The target was an SCO family protein from Gammaproteobacteria, or one domain of it, with the sequence: MAGLVAFPFIRNQTIGEKGMPGAQIGGHFVLETSAGPLDTSVLGKDLILIYFGYTYCPDVCPTELARMAKVYEGLGRDRKRVSGLFVTVDPERDTVEVVTEYAQVFDPSFNGVTGDRGQIEQVMRQYQVYAQRVGDDPDNYTVDHSSRIYVMDGDAKLMALFSMDTEIPVMIEQVRKFL

The starting design was a minibinder of 70 residues: MSDLELRLIQVEYDENGRVKYRYFTIRDPENPDEPFFLHIIRYFPNGGRIAKLFKAKDDEDMERIIEEYR

In silico complex, binder last:
């Protein structure tokens, strides 16, 4: 297997069990879906799970979104209180149709969102998301990006930030504490 | 540890010996009978690539998806 199952400098440590002291990560945003704009301030959910990635990502993004879907399924009937969002960091390739379809493969209730470059960069600043294009070919590049699952409350305040090393049962347990 | 595994299951080559497809599964190795994800990367001779993701019900469904995608 291509050796992306475990990254040596990623640890199973979450900062978000107590919230982020001193730093303000999060906040509401409006981005685009195939059904029109999605405004996080009117979702009407108790929690919002967010993953930042891109659809051309060969391994980390589909694995992490699959893990997020498992967390969502693990909430049982409490799923109704939770939204799942996929936000692209590569809007030049990830159109509204592409991101909507991509997110829905993982769970039919997930929303994929995109926007223009400026909108995406603003949201990335709000969430302190790192993303950097690797490669000069506009048809064949990857994006190095932070890989975290964000748990936001209905006011878009950060409740938890899960790394790739956080086990699915642990994530489910932590999400339930916020519901 | 019960988590999802990304696994390269098959590689296909073009007539010149260059990689044409890579097929990955994303699944729980401790629950192999559950639906899982099939992630296909298609490579083009000019260096371009595209990725496609499918949900597969089981291995038979995955084989059918691969056959139709090809």
């Amino acid at each position: 297997m291509a050796g992306l199952v475990a990254f040596p400098f990623i640890r199973n440590q979450t900062i978000g069990e107590k919230g982020m002291p001193g730093a303000q990560i999060g906040g509401h945003f409006v981005l685009e879906t195939s059904a029109g704009p999605l405004d996080t301030s009117v979702l009407g959910k108790d929690l919002i799970l967010i993953y930042f990635g891109y659809t051309y990502c060969p391994d980390v993004c589909p694995t992490e979104l699959a893990r997020m879907a498992k967390v969502y399924e693990g909430l049982g009937r409490d799923r109704k209180r939770v939204s799942g969002l996929f936000v692209t960091v590569d809007p030049e390739r990830d159109t509204v149709e592409v991101v909507t379809e991509y997110a829905q493969v993982f769970d039919p209730s997930f929303n994929g969102v995109t926007g223009d470059r400026g909108q995406i960069e603003q949201v990335m600043r709000q969430y302190q998301v790192y993303a950097q294009r690797v490669g000069d070919d506009p048809d064949n590049y990857t994006v190095d990006h932070s890989s975290r699952i964000y748990v936001m409350d209905g006011d878009a305040k950060l409740m938890a930030l899960f790394s790739m090393d956080t086990e699915i049962p642990v994530m489910i347990e932590q999400v339930r504490k916020f519901l | 540890m019960s988590d999802l595994e990304l696994r390269l299951i098959q590689v296909e080559y073009d007539e010149n010996g260059r990689v044409k497809y890579r097929y990955f599964t994303i699944r729980d190795p401790e629950n192999p009978d559950e639906p899982f994800f099939l992630h296909i990367i298609r490579y083009f001779p000019n260096g371009g690539r595209i990725a496609k993701l499918f949900k597969a019900k089981d291995d038979e469904d995955m084989e059918r998806i691969i056959e139709e995608y090809r």

The site on the target comprised a loop running from Thr55 to Asp59 and two helical stretches. Pro62, Thr63, Ala66, Tyr102, Val105 and Phe106 offered a largely nonpolar surface, accompanied by the charged Arg67, Lys70 and Glu101. The starting binder covered this surface with Leu4, from a loop, and Ile26, Phe37 and Leu53, from three of its strands, while its Asp3, Glu34 and Lys52 formed salt bridges. Nothing was measured experimentally, and all structures and outcomes described here were computed predictions.

The first design combined F37R and I41V, and its predicted affinity for the target was reduced. In the binder's third strand, Phe37 had rested against the target's Ala66, Val105 and Phe106, and Ile41 against its Pro58. The variant could not be placed reliably. A charged arginine would probably suit that nonpolar patch poorly, although the shorter side chain at position 41 may also have contributed. Both edits were discarded.

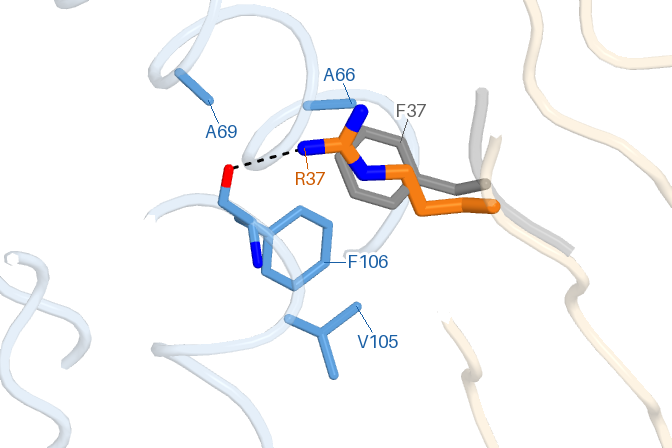
F37R, with the old side chain in gray, the new one in orange and the target's Ala66, Ala69, Val105 and Phe106 in blue. These views use one predicted model apiece and draw its polar contacts as dashes; the text goes by what most predictions agree on, which may be fewer bonds.

M1H and A51R together likely favored complex formation, according to the prediction. Ala51, in the fourth strand, had only grazed the target's Thr55, whereas the longer arginine lay against target Tyr56 and hydrogen-bonded to its backbone. His1 brushed the target's Asp165 and Glu167, where methionine had made no lasting contact. The binder's Asp3 also gained a hydrogen bond to the backbone of target Ile168, though some packing was lost elsewhere. The edits could not be credited separately, and both were carried forward.

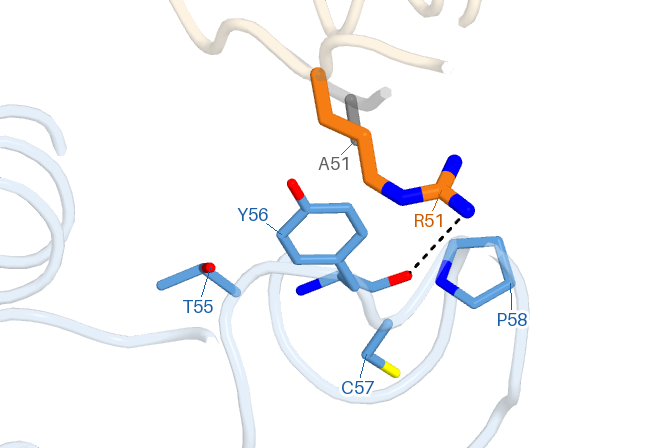
A51R beside the target's Thr55, Tyr56, Cys57 and Pro58.

Introduced into the best design so far, I26A and F54L produced a large loss in predicted binding. Ile26, in the second strand, had covered the target's Pro62 and Thr63, while Phe54, in the fourth, had scarcely reached its Val105. No dependable arrangement of the complex emerged. The loss of isoleucine's nonpolar bulk seemed the likelier cause, but it was not tested alone, and the pair was dropped.

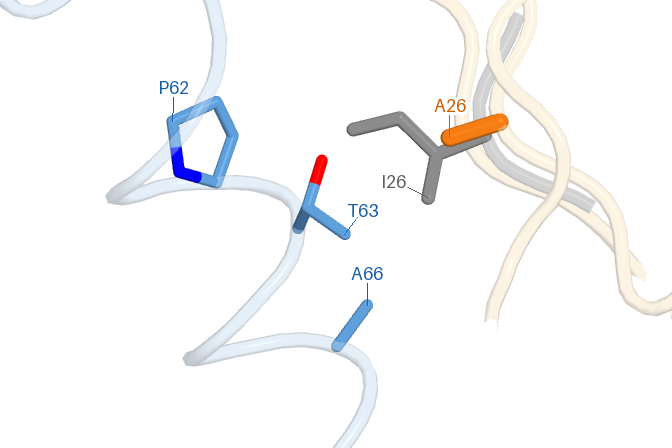
I26A near the target's Pro62, Thr63 and Ala66, with the variant superimposed on the earlier design's pose.

For the variant with F37M and R49N, the computed strength of binding persisted at about the same level. Met37 kept phenylalanine's contacts with the target's Val105 and Phe106 but not with Ala66. Asn49, in the fourth strand, skimmed the target's Tyr56 and Asn140 as arginine had. A flexible nonpolar residue thus appeared acceptable at position 37, perhaps helped by new packing of the binder's Leu53 against target Pro62 and Tyr102. Neither edit was retained.

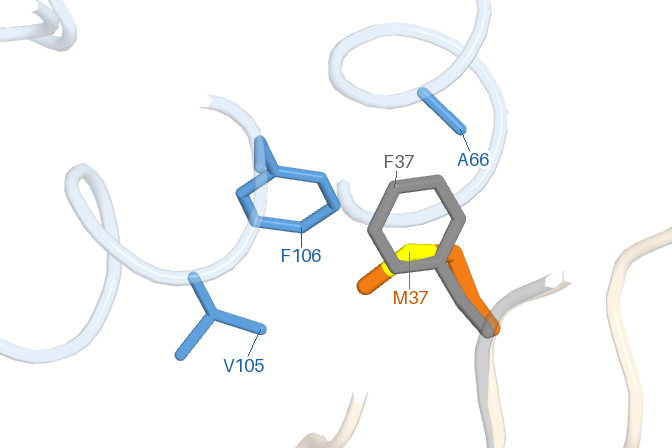
F37M with the target's Ala66, Val105 and Phe106.

E34G kept the binder's predicted affinity essentially unchanged. Glycine removed the salt bridge between this loop position and the target's Lys70, but the binder's Asp28 paired with that lysine instead. One carboxylate may therefore have stood in for another. Glu34 remained in the best design so far.

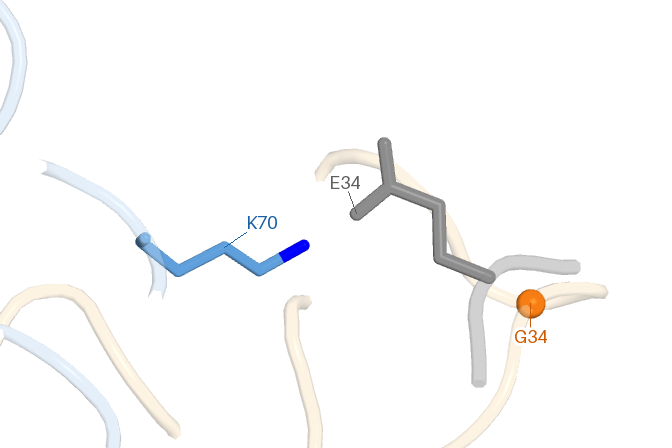
E34G and the target's Lys70.

The design carrying F37Y and K55Y was predicted to be a weaker binder than the best design so far. Tyr37 preserved the packing of phenylalanine and added a hydrogen bond to the backbone of target Phe106. In the fourth strand, however, Lys55 had formed a salt bridge with the target's Glu73, and Tyr55 made only glancing contact with its Val105. Either the lost charge pair or the cost of taking a hydroxyl out of water could have outweighed the new bond. Both edits were set aside.

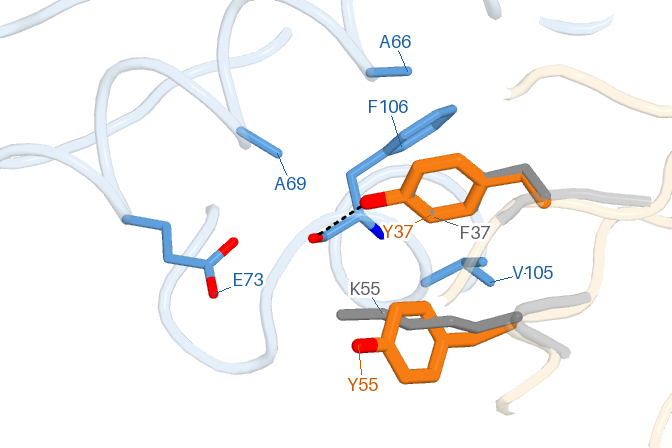
F37Y and K55Y among the target's Ala66, Ala69, Glu73, Val105 and Phe106.

After R49Y and L53V, modelled affinity for the target was sharply reduced. Leu53, in the fourth strand, had sat against the target's Val105 and Phe106, whereas Arg49 had been peripheral. Valine is shorter and branches closer to the backbone, so it may have failed to reach that patch. The variant's placement was too uncertain to confirm this or to exclude an effect of Tyr49, and neither edit was kept.

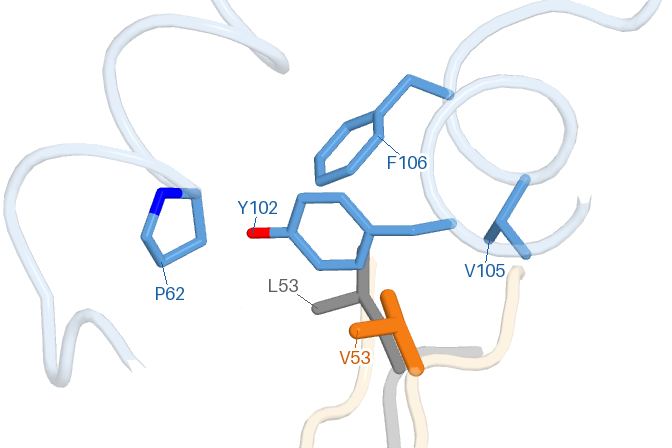
L53V with the target's Pro62, Tyr102, Val105 and Phe106.

L6F and I50K were predicted to favor complex formation. Leu6, in the first strand, had contacted the target's Asp59, and the broader phenylalanine extended this contact to Pro58, in keeping with the tendency of aromatic rings to stack on proline. In the fourth strand, Lys50 lightly met the target's Tyr56, where isoleucine had had no consistent partner. The binder's Leu53 also regained target Tyr102. The gain belonged to the pair, and both edits entered the best design so far.

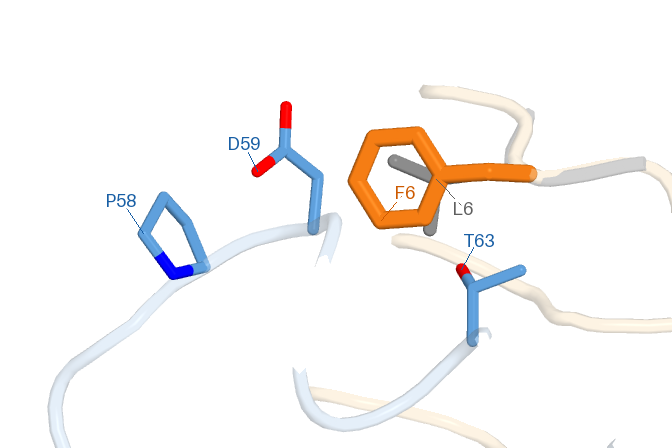
L6F beside the target's Pro58, Asp59 and Thr63.

Introduced into that design, H39Y and K50S produced no appreciable net change in computed binding. His39, in the third strand, had hydrogen-bonded to the backbone of target Pro58; tyrosine bonded to that of Cys57 instead and still lay against the proline. Ser50 gave up the faint contact with target Tyr56, and the binder's Phe6 and Leu53 each lost some packing. One backbone bond apparently served about as well as the other, and the edits were not adopted.

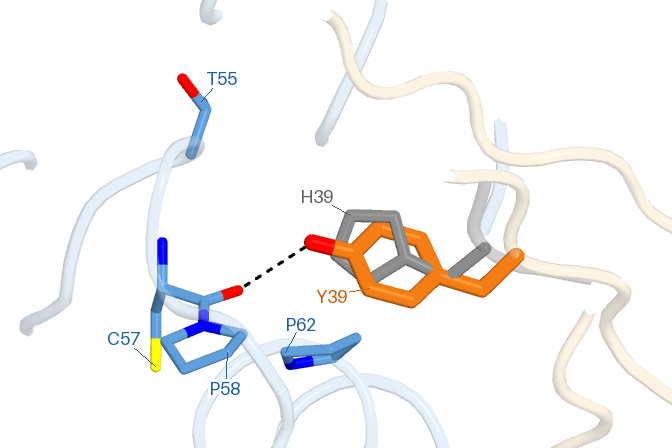
H39Y with the target's Thr55, Cys57, Pro58 and Pro62.

For the variant with D3F and I26R, the predicted strength of binding shrank greatly. Asp3, in the binder's N-terminal loop, had made a salt bridge with the target's Arg67 and a hydrogen bond to the backbone of its Ile168, and a phenyl ring could supply neither. Arg26 put a charge where isoleucine had met the target's Pro62 and Thr63. Either change could explain why no convincing complex was obtained, and both were rejected.

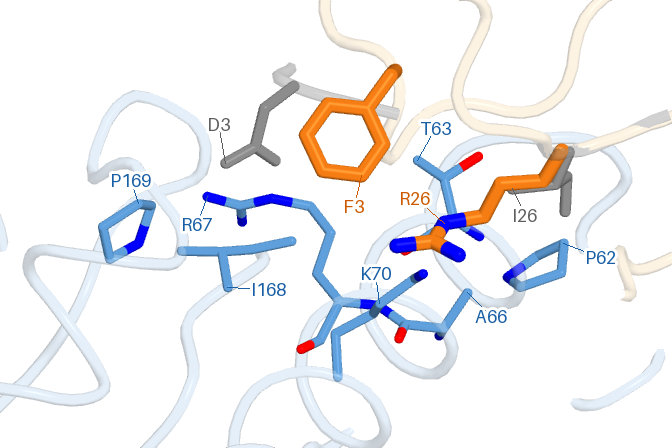
D3F and I26R, superimposed on the earlier design's pose, near the target's Pro62, Thr63, Arg67 and Ile168.

The effect of D3W with D28Y was to lower the binder's expected affinity. Trp3 hydrogen-bonded to the target's Glu167 and spread over Glu167, Ile168 and Pro169, but forfeited the salt bridge to Arg67. At loop position 28, where aspartate had hardly met target Lys70, tyrosine leaned on it and bonded to the backbone of Ala66. The binder's Glu34 also came close to the target's like-charged Glu73. Poorer electrostatics may have outweighed the added packing, and the edits went no further.

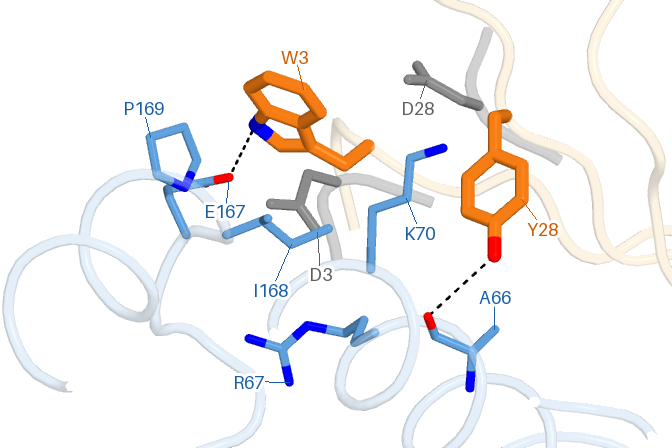
D3W and D28Y with the target's Ala66, Arg67, Lys70, Glu167, Ile168 and Pro169.

The R51P variant was modelled as a stronger binder than the best design so far. By this stage Arg51 was hydrogen-bonded to the target's Thr55 and in contact with its Thr55, Tyr56 and Tyr102. Proline kept only the contact with Tyr56, and the binder's His39 ceased to pack against target Pro58, so the contacts did not explain the gain. Proline may have restrained the backbone or avoided the cost of immobilizing a long, charged side chain. The edit was carried forward.

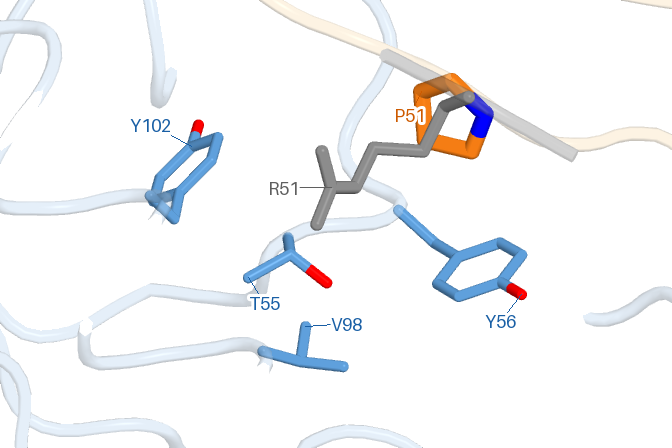
R51P beside the target's Thr55, Tyr56, Val98 and Tyr102.

Predicted affinity after L53K and F54L was reduced. Lys53 still met the target's Val105 and bonded to its backbone, but lacked leucine's contact with Phe106, while Leu54 lost the slight touch that phenylalanine had made with Val105. The binder shifted on the site, gaining some contacts, but its Phe37 left the target's Ala66 and Val105, and its Glu34 left Lys70. This again suggested a need for nonpolar bulk at position 53, although F54L may have shared the blame. Neither edit was retained.

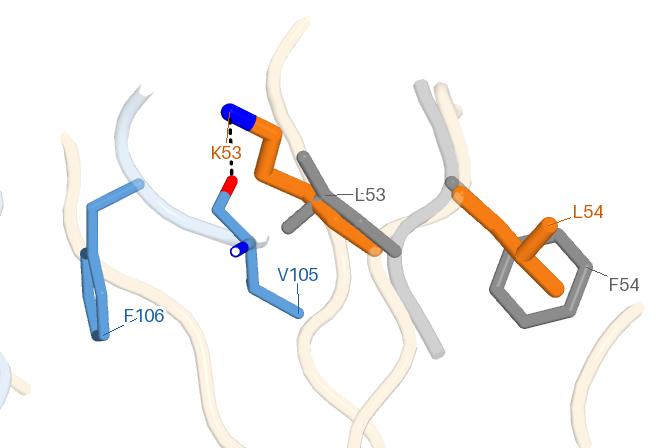
L53K and F54L near the target's Val105 and Phe106, with the old binder superimposed on the new pose.

F6R likely left complex formation unaffected in the prediction. Phenylalanine had rested on the target's Pro58 and Asp59, whereas arginine formed a salt bridge with Asp59 and a hydrogen bond to the backbone of Pro58. The binder's His39 lost its own bond to that backbone and settled against target Pro58 and Pro62. These exchanges appeared to balance, and Phe6 stayed in the best design so far.

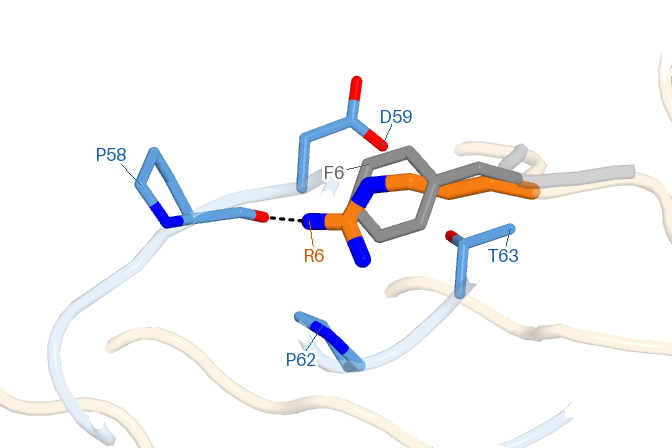
F6R with the target's Pro58, Asp59, Pro62 and Thr63.

Introduced together into the best design so far, F6R and R49F produced a gain in predicted binding. Arg6 made the same contacts as in the preceding design. Arg49 had by now been hydrogen-bonding to the target's Asn140, and Phe49 lay instead against its Pro58 and Thr142. Because F6R alone had been neutral, the gain pointed to R49F, at least in the presence of Arg6. The ring plausibly restored the aromatic cover of target Pro58 that Phe6 had provided. Both edits were kept.

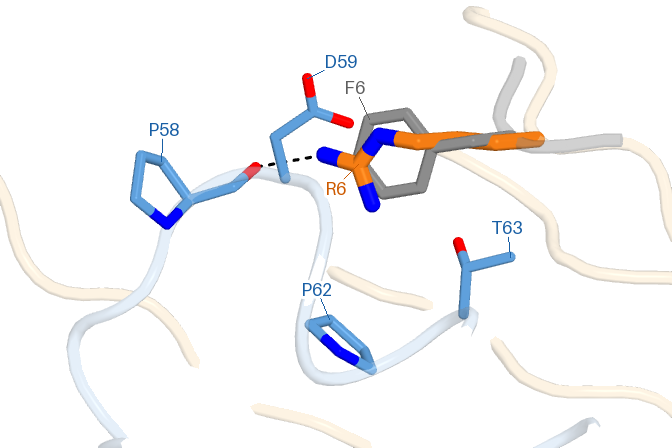
F6R in the design that also carried R49F, with the target's Pro58, Asp59, Pro62 and Thr63.

For the K50Q variant, the modelled strength of binding held about steady. Glutamine lay against the target's Tyr56, as lysine did in the best design so far, suggesting that this contact did not require a positive charge. The binder's Asp3 approached the like-charged target Glu167 without an evident net penalty. Lys50 was retained.

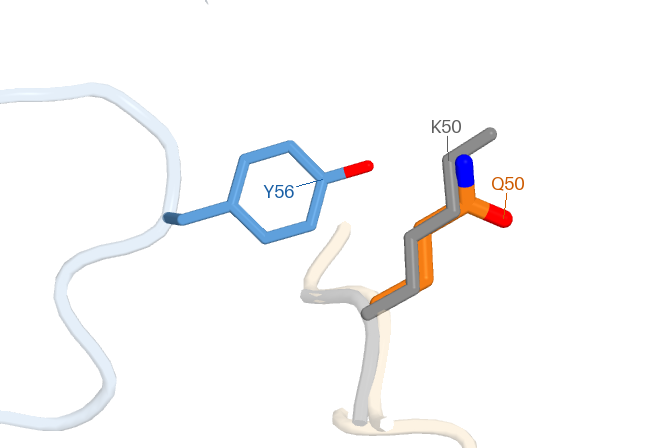
K50Q and the target's Tyr56.

The best design overall was the one obtained with F6R and R49F. It differed from the start by M1H, L6R, R49F, I50K and A51P, ranked far above it in predicted binding and had a confidently modelled interface. Its sequence was: HSDLERRLIQVEYDENGRVKYRYFTIRDPENPDEPFFLHIIRYFPNGGFKPKLFKAKDDEDMERIIEEYR

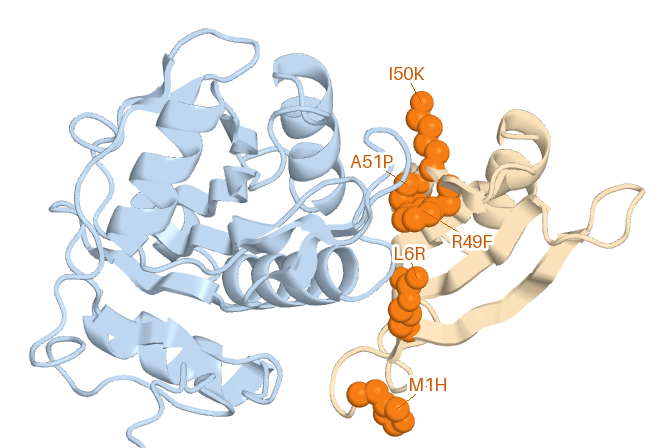
The whole final complex, with the target in pale blue, the binder in pale orange and the side chains that differ from the start as orange spheres.

Taken together, the predictions favored a binder with a nonpolar center: Leu4 against the target's Ala66, Arg67 and Lys70, Ile26 on its Pro62 and Thr63, and Phe37 and Leu53 on its Val105 and Phe106, with methionine apparently tolerated at position 37. Along the target's loop they favored an aromatic ring at binder position 49, over Pro58 and Thr142, and proline at position 51, against Tyr56. Binder position 6 accepted phenylalanine or arginine, and positions 39 and 50 also allowed some variation. Complementary charges completed the interface, with the binder's Asp3, Arg6, Glu34 and Lys52 facing the target's Arg67, Asp59, Lys70 and Glu101, respectively, although Glu34 was dispensable. The changes to avoid, each inferred from paired edits, were shorter side chains at binder positions 26 and 53, positive charges at 26, 37 and 53, and aromatic residues in place of Asp3 or Lys55.